Antibody variants against cytochrome B5

The target is cytochrome B5 from Clostridium, possibly a single domain of the protein: MPTEFTINELQKYNGRNGMAALVAINGTVYDVADVKAWQNGVHFGVMAGKDVTKAFLNCHSENKDKILSNLRVVGTLID

The starting antibody Fv, with each chain numbered sequentially: VH: QVQLQESGPGLVKPSETLSLTCSISGVSISGRYWSWIRQSPGKGLEWIGYIFHGSLVNYNPSLKSRLTISVDTSKNQFSLKITSVTAADTAVYYCASSTYSLRGALDYWGQGTPVTVSS VL: EIVLTQSPATLSVSPGGRASLSCRASQSVGNFLSWYQQKPGQAPRLVIYGADKRATDISPRFSGSRSGTDFNLTISRMQSGDFAVYFCQQANELLDTFGQGTKLEIK

Folding the sequences together gives this model.
């Protein structure tokens, strides 16, 4: 089973002080350490450690599959 | 120069615990994904799991209930434990690593260590 | 589980020839597809990552490509050191998987 994150656990991975930069989108947790994968104007470094589903869907709804295909899945978000 | 080297017993009895260590030199543990892979004639190459950022693990679901992967940063080592082993766990075990920019590709590998599960 | 199907199982090529190895994924893996070379008694060695990018110190004779879920490794001007077993690997989902290999042998 993949690593499961609660929202509180995810908050630790905010990309600061040597921490991984992780975000959740539609229940899937991604490693976003390479912010260049977001050259369409979305800055996950600012939003690391959060569920960014709403922001992601609002910002790049037409290119979602292409953007997600460049991110590595590292876990799942659970309530 | 980066080197990874597996160590541990080459023979393990059924129902006991397989325990391996990967010693790392020439690169820091932090910032990389650290994986265990095994290879057998019956199953080919099989991913076991990885650990990243010192504590986050993802395990092959078919093995998850028997697995522990952990890291010892003071020794620059990471380890694998598989409990309750059977003959199906007989394989050559490799440690390997990746970074996020490689799209999950494993650029450093250990030499491999054969492990036999037998009475 | 994403299954990677490699073909052919064995490919015979004369030295100086050209080899083309296939890896088909059972579902989309994006560009999280890599290729490894393995010689007897040795660990796998990374050849291609990101579907089409050569790893460090890999000859330009090695080329990777993708069309949808179909991936190919092409080796031109085959040299003696290129005869080995080749594996593809995907890391798109949380369960990494490997193909079963293509043995590339001298004709």
């Amino acid at each position: 089973m993949p690593t499961e994150f609660t929202i509180n656990e995810l908050q630790k991975y905010n990309g600061r002080n040597g921490m991984a930069a992780l975000v959740a989108i539609n229940g899937t947790v991604y490693d976003v350490a390479d912010v260049k994968a977001w050259q369409n104007g979305v800055h996950f470094g600012v939003m690391a450690g959060k569920d960014v589903t709403k922001a992601f869907l609002n910002c790049h709804s037409e290119n979602k599959d292409k953007i997600l295909s460049n991110l590595r899945v590292v876990g799942t978000l659970i309530d | 120069q980066v080197q990874l080297q597996e160590s541990g017993p080459g023979l393990v009895k059924p129902s006991e615990t397989l325990s391996l260590t990967c010693s790392i030199s020439g690169v820091s543990i932090s910032g990389r994904y650290w994986s265990w892979i095994r290879q057998s004639p019956g199953k080919g190459l099989e991913w076991i799991g990885y650990i990243f950022h010192g504590s986050l693990v993802n395990y092959n679901p078919s093995l998850k209930s028997r697995l522990t992967i952990s890291v010892d940063t003071s020794k620059n080592q990471f380890s694998l434990k598989i409990t309750s082993v059977t003959a199906a766990d007989t394989a050559v075990y490799y440690c390997a690593s990746s970074t996020y920019s490689l799209r999950g590709a494993l650029d450093y590998w250990g030499q491999g260590t054969p492990v036999t599960v037998s009475s | 589980e994403i299954v990677l199907t490699q073909s052919p199982a064995t490919l015979s090529v004369s030295p100086g020839g050209r080899a083309s190895l296939s890896c088909r994924a059972s579902q989309s893996v994006g560009n999280f597809l890599s290729w490894y070379q393995q010689k007897p008694g040795q660990a796998p060695r990374l050849v291609i990552y990101g579907a089409d990018k050569r790893a460090t110190d890999i000859s330009p004779r090695f080329s990777g490509s993708r069309s949808g879920t179909d991936f190919n490794l092409t080796i031109s001007r085959m040299q003696s050191g290129d005869f080995a077993v080749y594996f593809c690997q995907q890391a798109n989902e949380l369960l990494d998987t490997f193909g079963q290999g293509t043995k590339l042998e001298i004709k």

Every structure and every verdict on binding here comes from computation, and none from measurement.

What does light-chain L94A do? Leu94, in CDR-L3, rests against the target's Pro2, Val73 and Val74. The variant is predicted to bind more tightly and becomes the best design so far. Ala94 keeps those neighbours and adds a backbone-to-backbone hydrogen bond with Val73, while heavy-chain Lys64 bonds to the backbone of target Met1. The smaller side chain probably lets the loop settle closer.

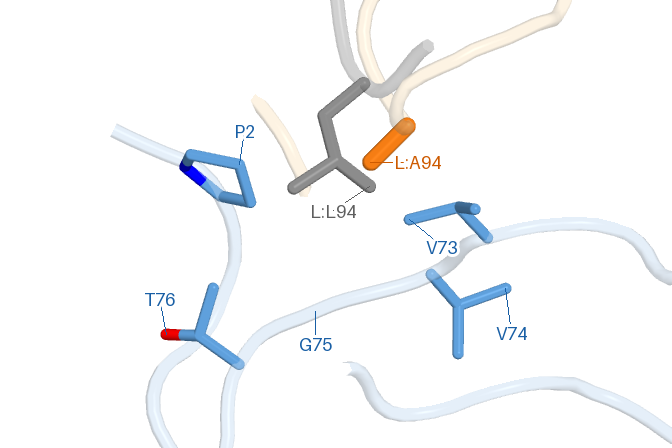
Light-chain L94A beside Pro2, Val73 and Val74, with the old side chain gray, the new one orange and target residues blue. Throughout, dashed lines are the polar contacts of just the one model drawn; the discussion ignores those that don't recur across predictions.

How does light-chain D96E fare? Asp96 forms a salt bridge with the target's Arg72. Predicted binding stays about the same, so the change is not kept. Glu96 preserves the bridge, while gains and losses elsewhere seem to cancel.

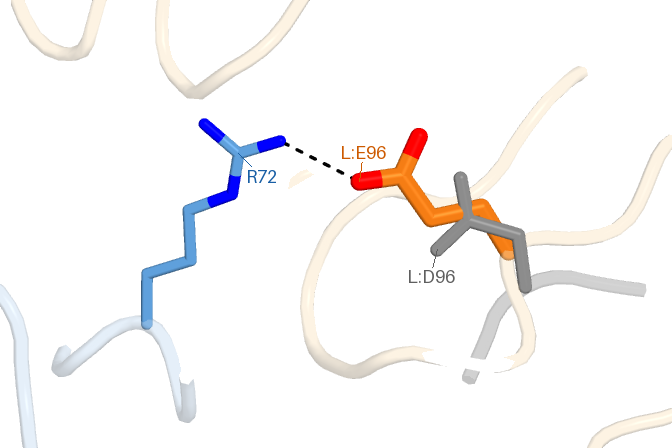
Light-chain D96E beside target Arg72.

What happens with heavy-chain S98G plus light-chain F32W + L95V? Ser98 grazes the target's Arg72, Phe32 lies against Asn70, Leu71 and Arg72, and Leu95 brushes Pro2. The variant is expected to be a weaker binder and is dropped. It has no reliable modelled position on the target. Tryptophan may crowd the site, or glycine may loosen CDR-H3, but the effects cannot be separated.

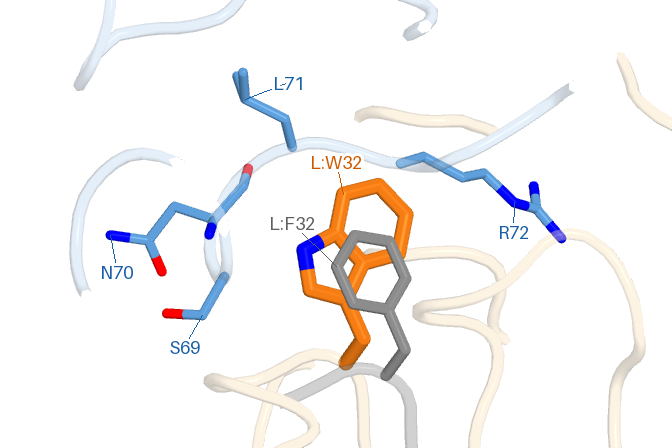
Light-chain F32W with target Ser69, Asn70, Leu71 and Arg72.

What about heavy-chain Y33K + S55K + S101T? Tyr33, in CDR-H1, hydrogen-bonds to the target's Asp31 and lies against Arg72 and Val74. Ser55 skims Tyr13, and Ser101 has no consistent partner. The combination is predicted to weaken binding greatly and is set aside. Its placement is uncertain. One plausible cause is trading a ring for a positive charge next to Arg72.

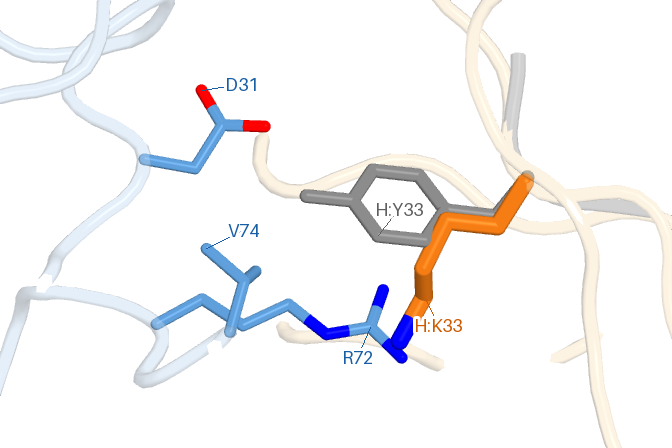
Heavy-chain Y33K, overlaid on the earlier pose, with target Asp31, Arg72 and Val74.

Where does heavy-chain F52L + N58Y + S98G with light-chain G30D lead? Phe52 touches the target's Val74, while Asn58 hydrogen-bonds to Thr3 and to the backbones of Thr3 and Val74. Ser98 and Gly30 only graze Arg72 and Ser69, respectively. This variant is predicted to bind far more weakly and is discarded. No dependable complex emerges. A bulky tyrosine would struggle to reproduce the bonds of Asn58, though any of the changes could contribute.

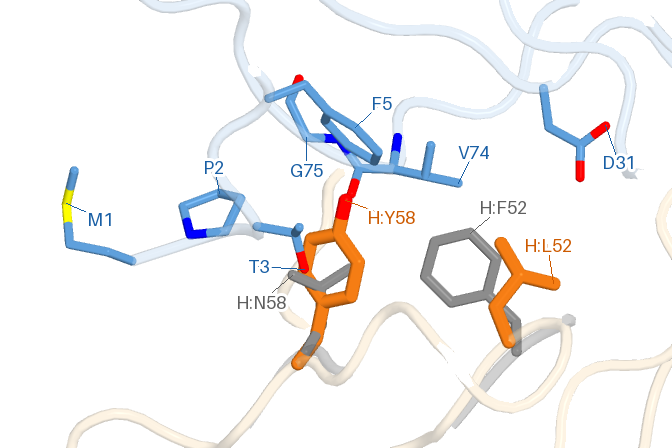
Heavy-chain N58Y + F52L, overlaid on the earlier pose, near target Thr3, Asp31 and Val74.

What is the effect of heavy-chain Y50N? Tyr50, in CDR-H2, makes only glancing contact with the target's Arg72, Val73 and Val74. The variant is expected to be a much weaker binder, so Tyr50 stays. The binding arrangement becomes unclear, and such light contacts do not explain the loss. The ring may support neighbouring antibody residues.

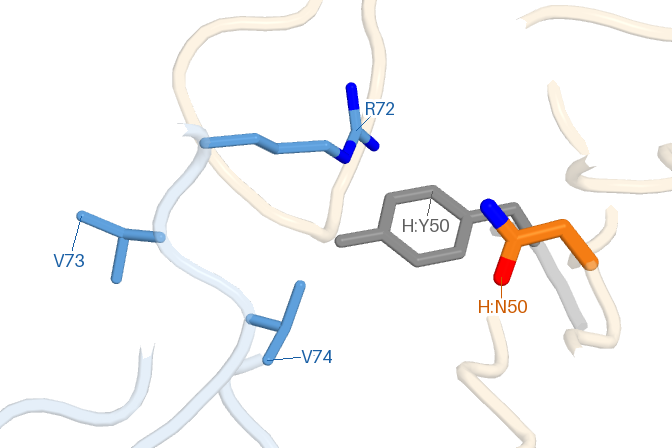
Heavy-chain Y50N beside target Arg72, Val73 and Val74.

How do heavy-chain S55N + R103Q and light-chain A91Y + L95F work together? Arg103, in CDR-H3, leans on the target's Asn70 and hydrogen-bonds to its side chain and backbone. Ser55, Ala91 and Leu95 lightly touch Tyr13, Arg72 and Pro2, respectively. The set is predicted to weaken binding sharply and is not kept. With no trustworthy structure, the lost reach of arginine and crowding by the new rings both remain possible causes.

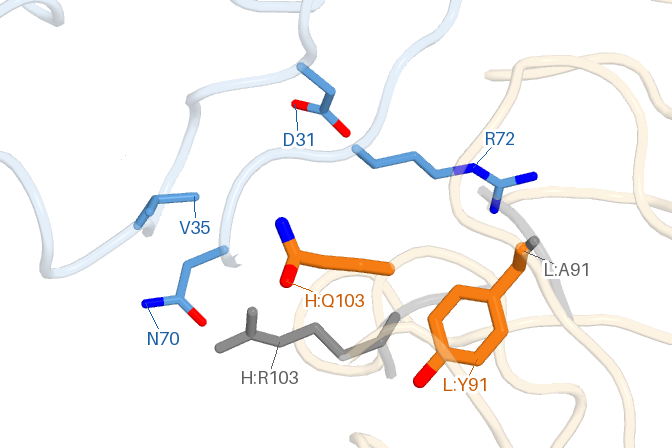
Heavy-chain R103Q and light-chain A91Y with target Asp31, Asn70 and Arg72.

What follows from heavy-chain L56N? Leu56, in CDR-H2, nestles against the target's Phe5 and Tyr13. The variant is predicted to bind much more weakly, and the change is dropped. It finds no settled position. A polar amide is probably a poor partner for this aromatic patch.

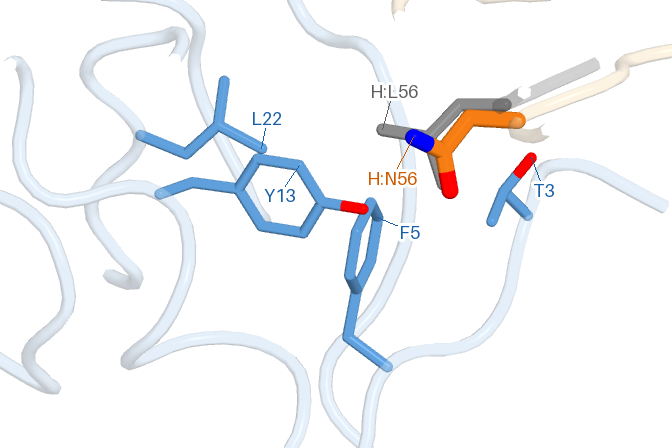
Heavy-chain L56N, overlaid on the earlier pose, near target Phe5, Tyr13 and Leu22.

And heavy-chain Y33M? Tyr33 offers its hydroxyl to the target's Asp31 and its ring to Arg72 and Val74. A much weaker binder is expected, so tyrosine stays. The complex cannot be modelled with confidence. Methionine lacks both the flat ring and the hydroxyl, suggesting that hydrophobicity alone is not enough here.

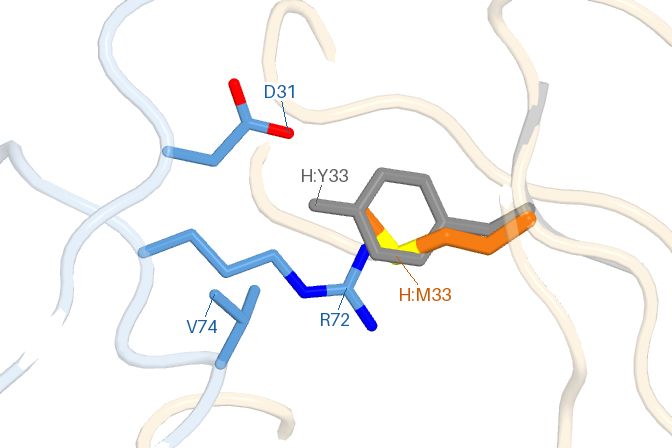
Heavy-chain Y33M, overlaid on the earlier pose, with target Asp31, Arg72 and Val74.

What comes of heavy-chain S30N + L56I + Y100R? Ser30 has no lasting target contact, Leu56 meets the target's Phe5 and Tyr13, and Tyr100 lies against Asp31 and Ala33. The combination is predicted to strengthen binding and becomes the best design so far. Asn30 stays free, and Ile56 and Arg100 keep their predecessors' partners. Heavy-chain Phe52 shifts from Val74 to Ala20 and Asp31, and His53 bonds to the Gly18 backbone. Isoleucine's shape or arginine's charge near Asp31 could help, but this variant cannot distinguish them.

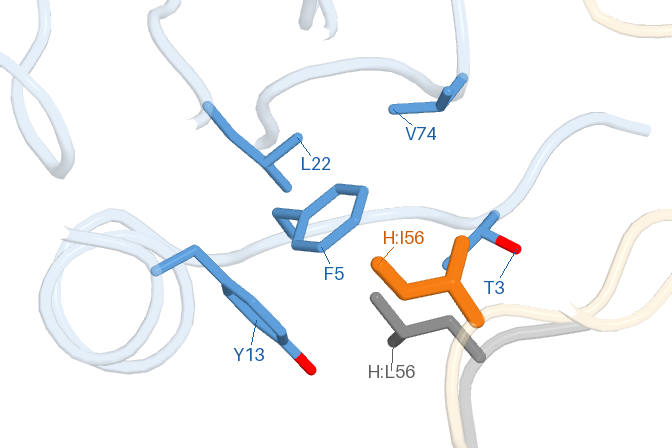
Heavy-chain L56I among target Thr3, Phe5, Tyr13, Leu22 and Val74.

How does heavy-chain S98I turn out? Ser98, in CDR-H3, only brushes the target's Arg72. The variant is predicted to bind far more weakly and is discarded. Its position on the target is unresolved. A branched, hydrophobic side chain may not fit here, or may disturb the loop's shape.

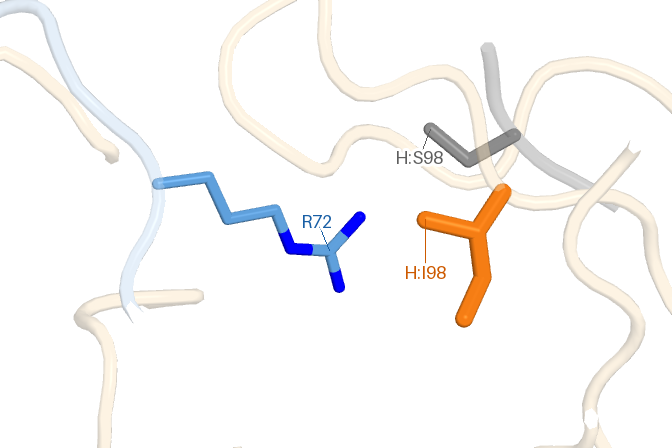
Heavy-chain S98I, overlaid on the earlier pose, near target Arg72.

What does heavy-chain H53Q bring? His53 hydrogen-bonds to the backbone of the target's Gly18 and rests on Met19 and Ala20. The variant is expected to be a stronger binder and takes over as the best design so far. Gln53 bonds to the Ala20 backbone instead and touches Tyr13 as well as Met19 and Ala20, while heavy-chain Ile56 now reaches Thr3. The flexible amide may fit this target loop better than a rigid ring does.

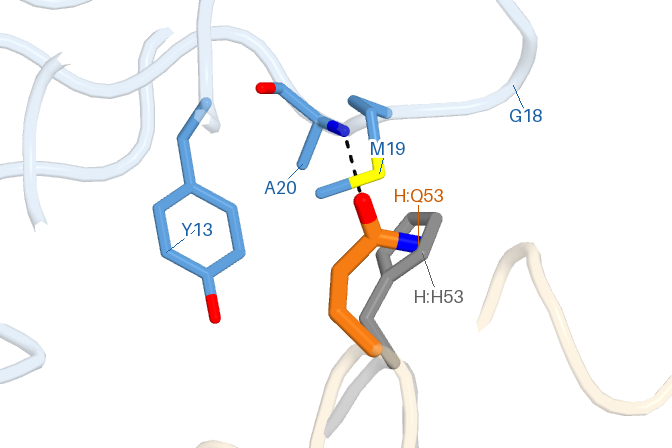
Heavy-chain H53Q with target Tyr13, Gly18, Met19 and Ala20.

What about heavy-chain F52L on its own? Phe52 now lies against the target's Ala20 and Asp31. Predicted binding is essentially unchanged, and Phe52 stays. Leu52 only skims Asp31, but heavy-chain Gln53 gains a bond to the Gly18 backbone and Arg100 meets Asp31, while Arg103 loses a bond to Asn70. The ring appears dispensable.

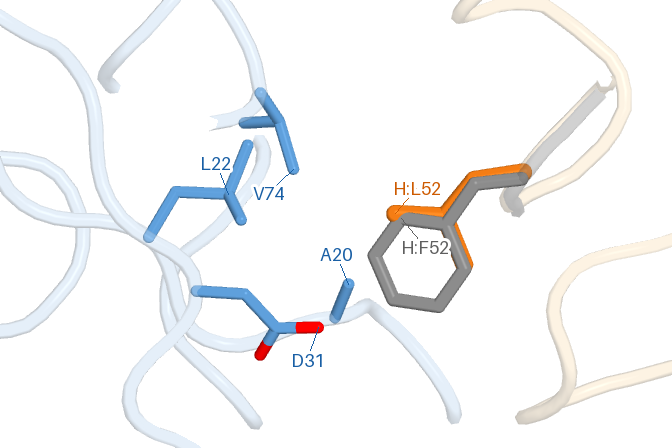
Heavy-chain F52L near target Ala20, Leu22, Asp31 and Val74.

How does heavy-chain Y33E + Y50L + S55N + R103K fare? Tyr33 engages the target's Asp31, Arg72 and Val74, and Tyr50 grazes Arg72 through Val74. Ser55 now hydrogen-bonds to Tyr13, and Arg103 to Asn70. These changes are predicted to weaken binding greatly and are dropped. No convincing arrangement is found. Glutamate may repel Asp31, and both replaced tyrosines have already proved sensitive individually in the predictions.

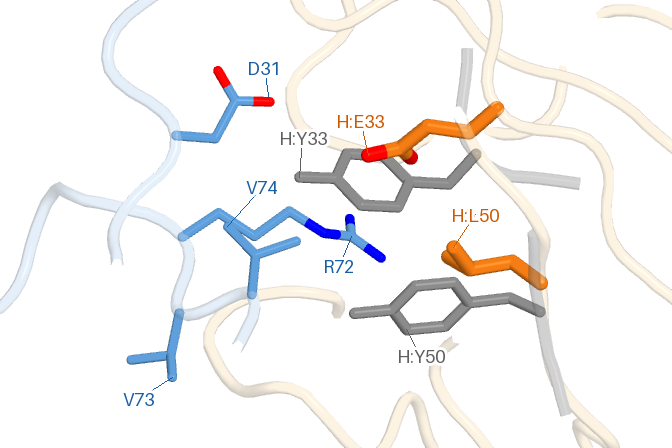
Heavy-chain Y33E + Y50L with target Asp31, Arg72, Val73 and Val74.

What happens with heavy-chain F52L + S55R plus light-chain E93Q? Phe52 contacts the target's Ala20 and Asp31, Ser55 bonds to Tyr13, and Glu93 brushes Pro2 and Val73. The variant is predicted to bind about as well as the best design so far, which stays in place. Leu52, Arg55 and Gln93 make only faint contacts, and light-chain Ala91 gains a hydrogen bond from its backbone to Arg72. The bond made by Ser55 seems not to be essential.

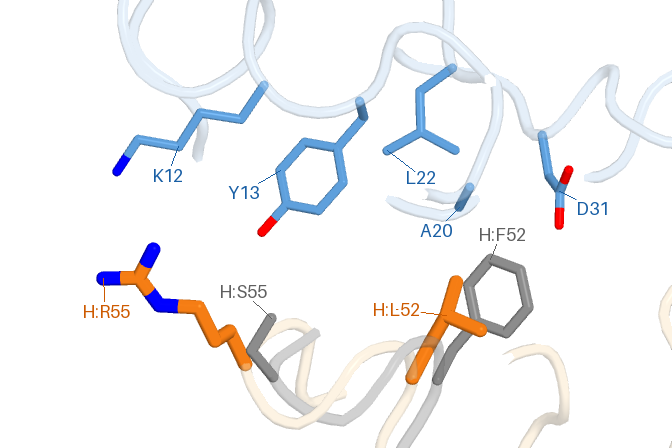
Heavy-chain S55R + F52L near target Tyr13, Ala20 and Asp31.

What does heavy-chain I56L do? Ile56 sits against the target's Thr3, Phe5 and Tyr13. The variant is expected to be a weaker binder, so Ile56 is retained. Leu56 keeps Phe5 and picks up Val74 but loses Thr3 and Tyr13, and heavy-chain Phe52 leaves Asp31. This isolates one of the earlier combined changes and suggests that isoleucine's branching near the backbone suits the patch.

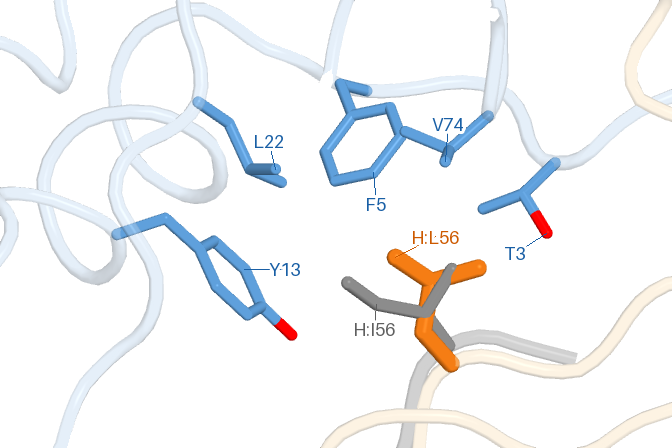
Heavy-chain I56L among target Thr3, Phe5, Tyr13 and Val74.

Where does heavy-chain Y33W + V57I with light-chain L95F lead? Tyr33 bonds to the target's Asp31 and touches Arg72 and Val74, the Val57 backbone bonds to Thr3, and Leu95 rests on Pro2. The variant is predicted to bind more weakly and is set aside. Trp33 touches Asp31 and Arg72 but loses the hydrogen bond and the Val74 contact. Ile57 keeps the backbone bond, and Phe95 adds Met1. The losses at position 33 are a likely, though unproven, cause.

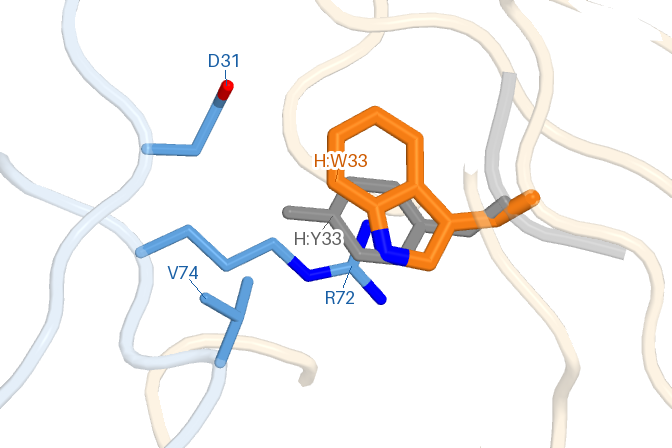
Heavy-chain Y33W with target Asp31, Arg72 and Val74.

What comes of light-chain N92Q + E93Q + L95Q + D96L? In CDR-L3, Asn92 grazes the target's Val73, Glu93 brushes Pro2 and Val73, Leu95 rests on Pro2, and Asp96 forms the salt bridge with Arg72. The set is predicted to strengthen binding and becomes the best design so far. Gln92 hydrogen-bonds to the backbones of Leu68 and Leu71, touches Ser69 and pairs backbone to backbone with Val73. Gln93 and Leu96 make only light contact, and Gln95 has no steady partner. In CDR-L1, Ser28 and Gly30 gain bonds to target Ser69, and Asn31 to Asn70. This network may outweigh the lost salt bridge, though no single change can be credited.

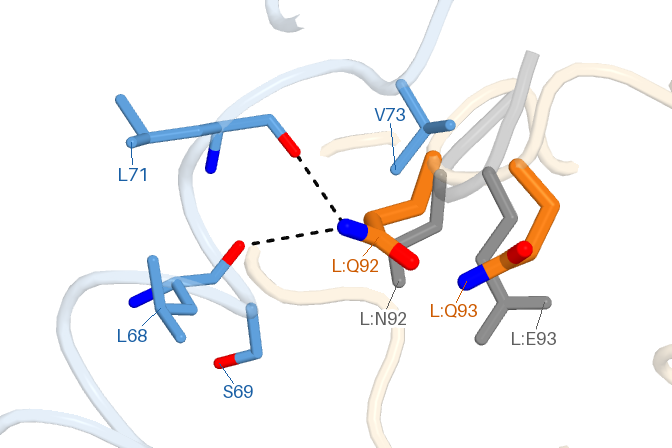
Light-chain N92Q + E93Q with target Leu68, Ser69, Leu71 and Val73, the old binder overlaid on the new pose.

The best design overall carries heavy-chain S30N + H53Q + L56I + Y100R and light-chain N92Q + E93Q + L94A + L95Q + D96L. It is predicted to bind far more tightly than the start, with a confidently modelled interface.

Its sequence is: VH: QVQLQESGPGLVKPSETLSLTCSISGVSINGRYWSWIRQSPGKGLEWIGYIFQGSIVNYNPSLKSRLTISVDTSKNQFSLKITSVTAADTAVYYCASSTRSLRGALDYWGQGTPVTVSS VL: EIVLTQSPATLSVSPGGRASLSCRASQSVGNFLSWYQQKPGQAPRLVIYGADKRATDISPRFSGSRSGTDFNLTISRMQSGDFAVYFCQQAQQAQLTFGQGTKLEIK

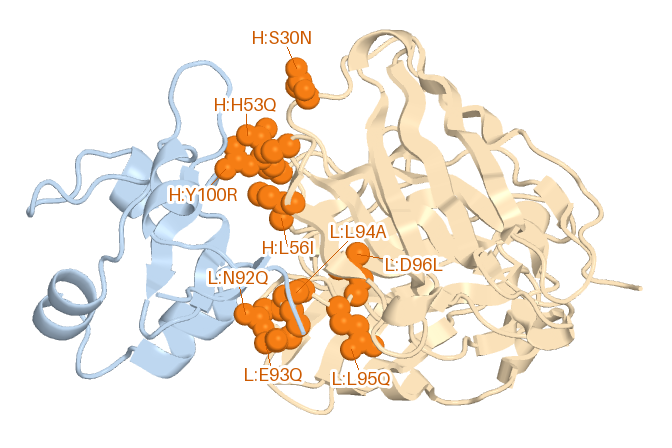
The whole final complex, with the target pale blue, the binder pale orange and side chains that differ from the start as orange spheres.

What does this target want from a binder? On the heavy chain, the predictions favor tyrosine at 33, bridging the target's Asp31, Arg72 and Val74, with Tyr50 and the small Ser98 retained. They favor hydrophobic, branched Ile56 against Phe5 and Tyr13, and the flexible amide of Gln53 at Ala20. The favored design also has Val57 and Asn58 bonding to Thr3, Arg100 in a salt bridge with Asp31, and Arg103 reaching Asn70, though none of these is tested alone. Positions 52 and 55 allow some latitude.

On the light chain, the predictions favor a small residue at 94 and hydrogen bonds along the target's Leu68 to Val73, supplied by Gln92, Ala94 and CDR-L1, with Phe32 lying against that stretch. An acid at 96 appears optional when this network is present. On the heavy chain, they argue against replacing Tyr33 or Tyr50, making position 56 polar, or adding bulk at 98.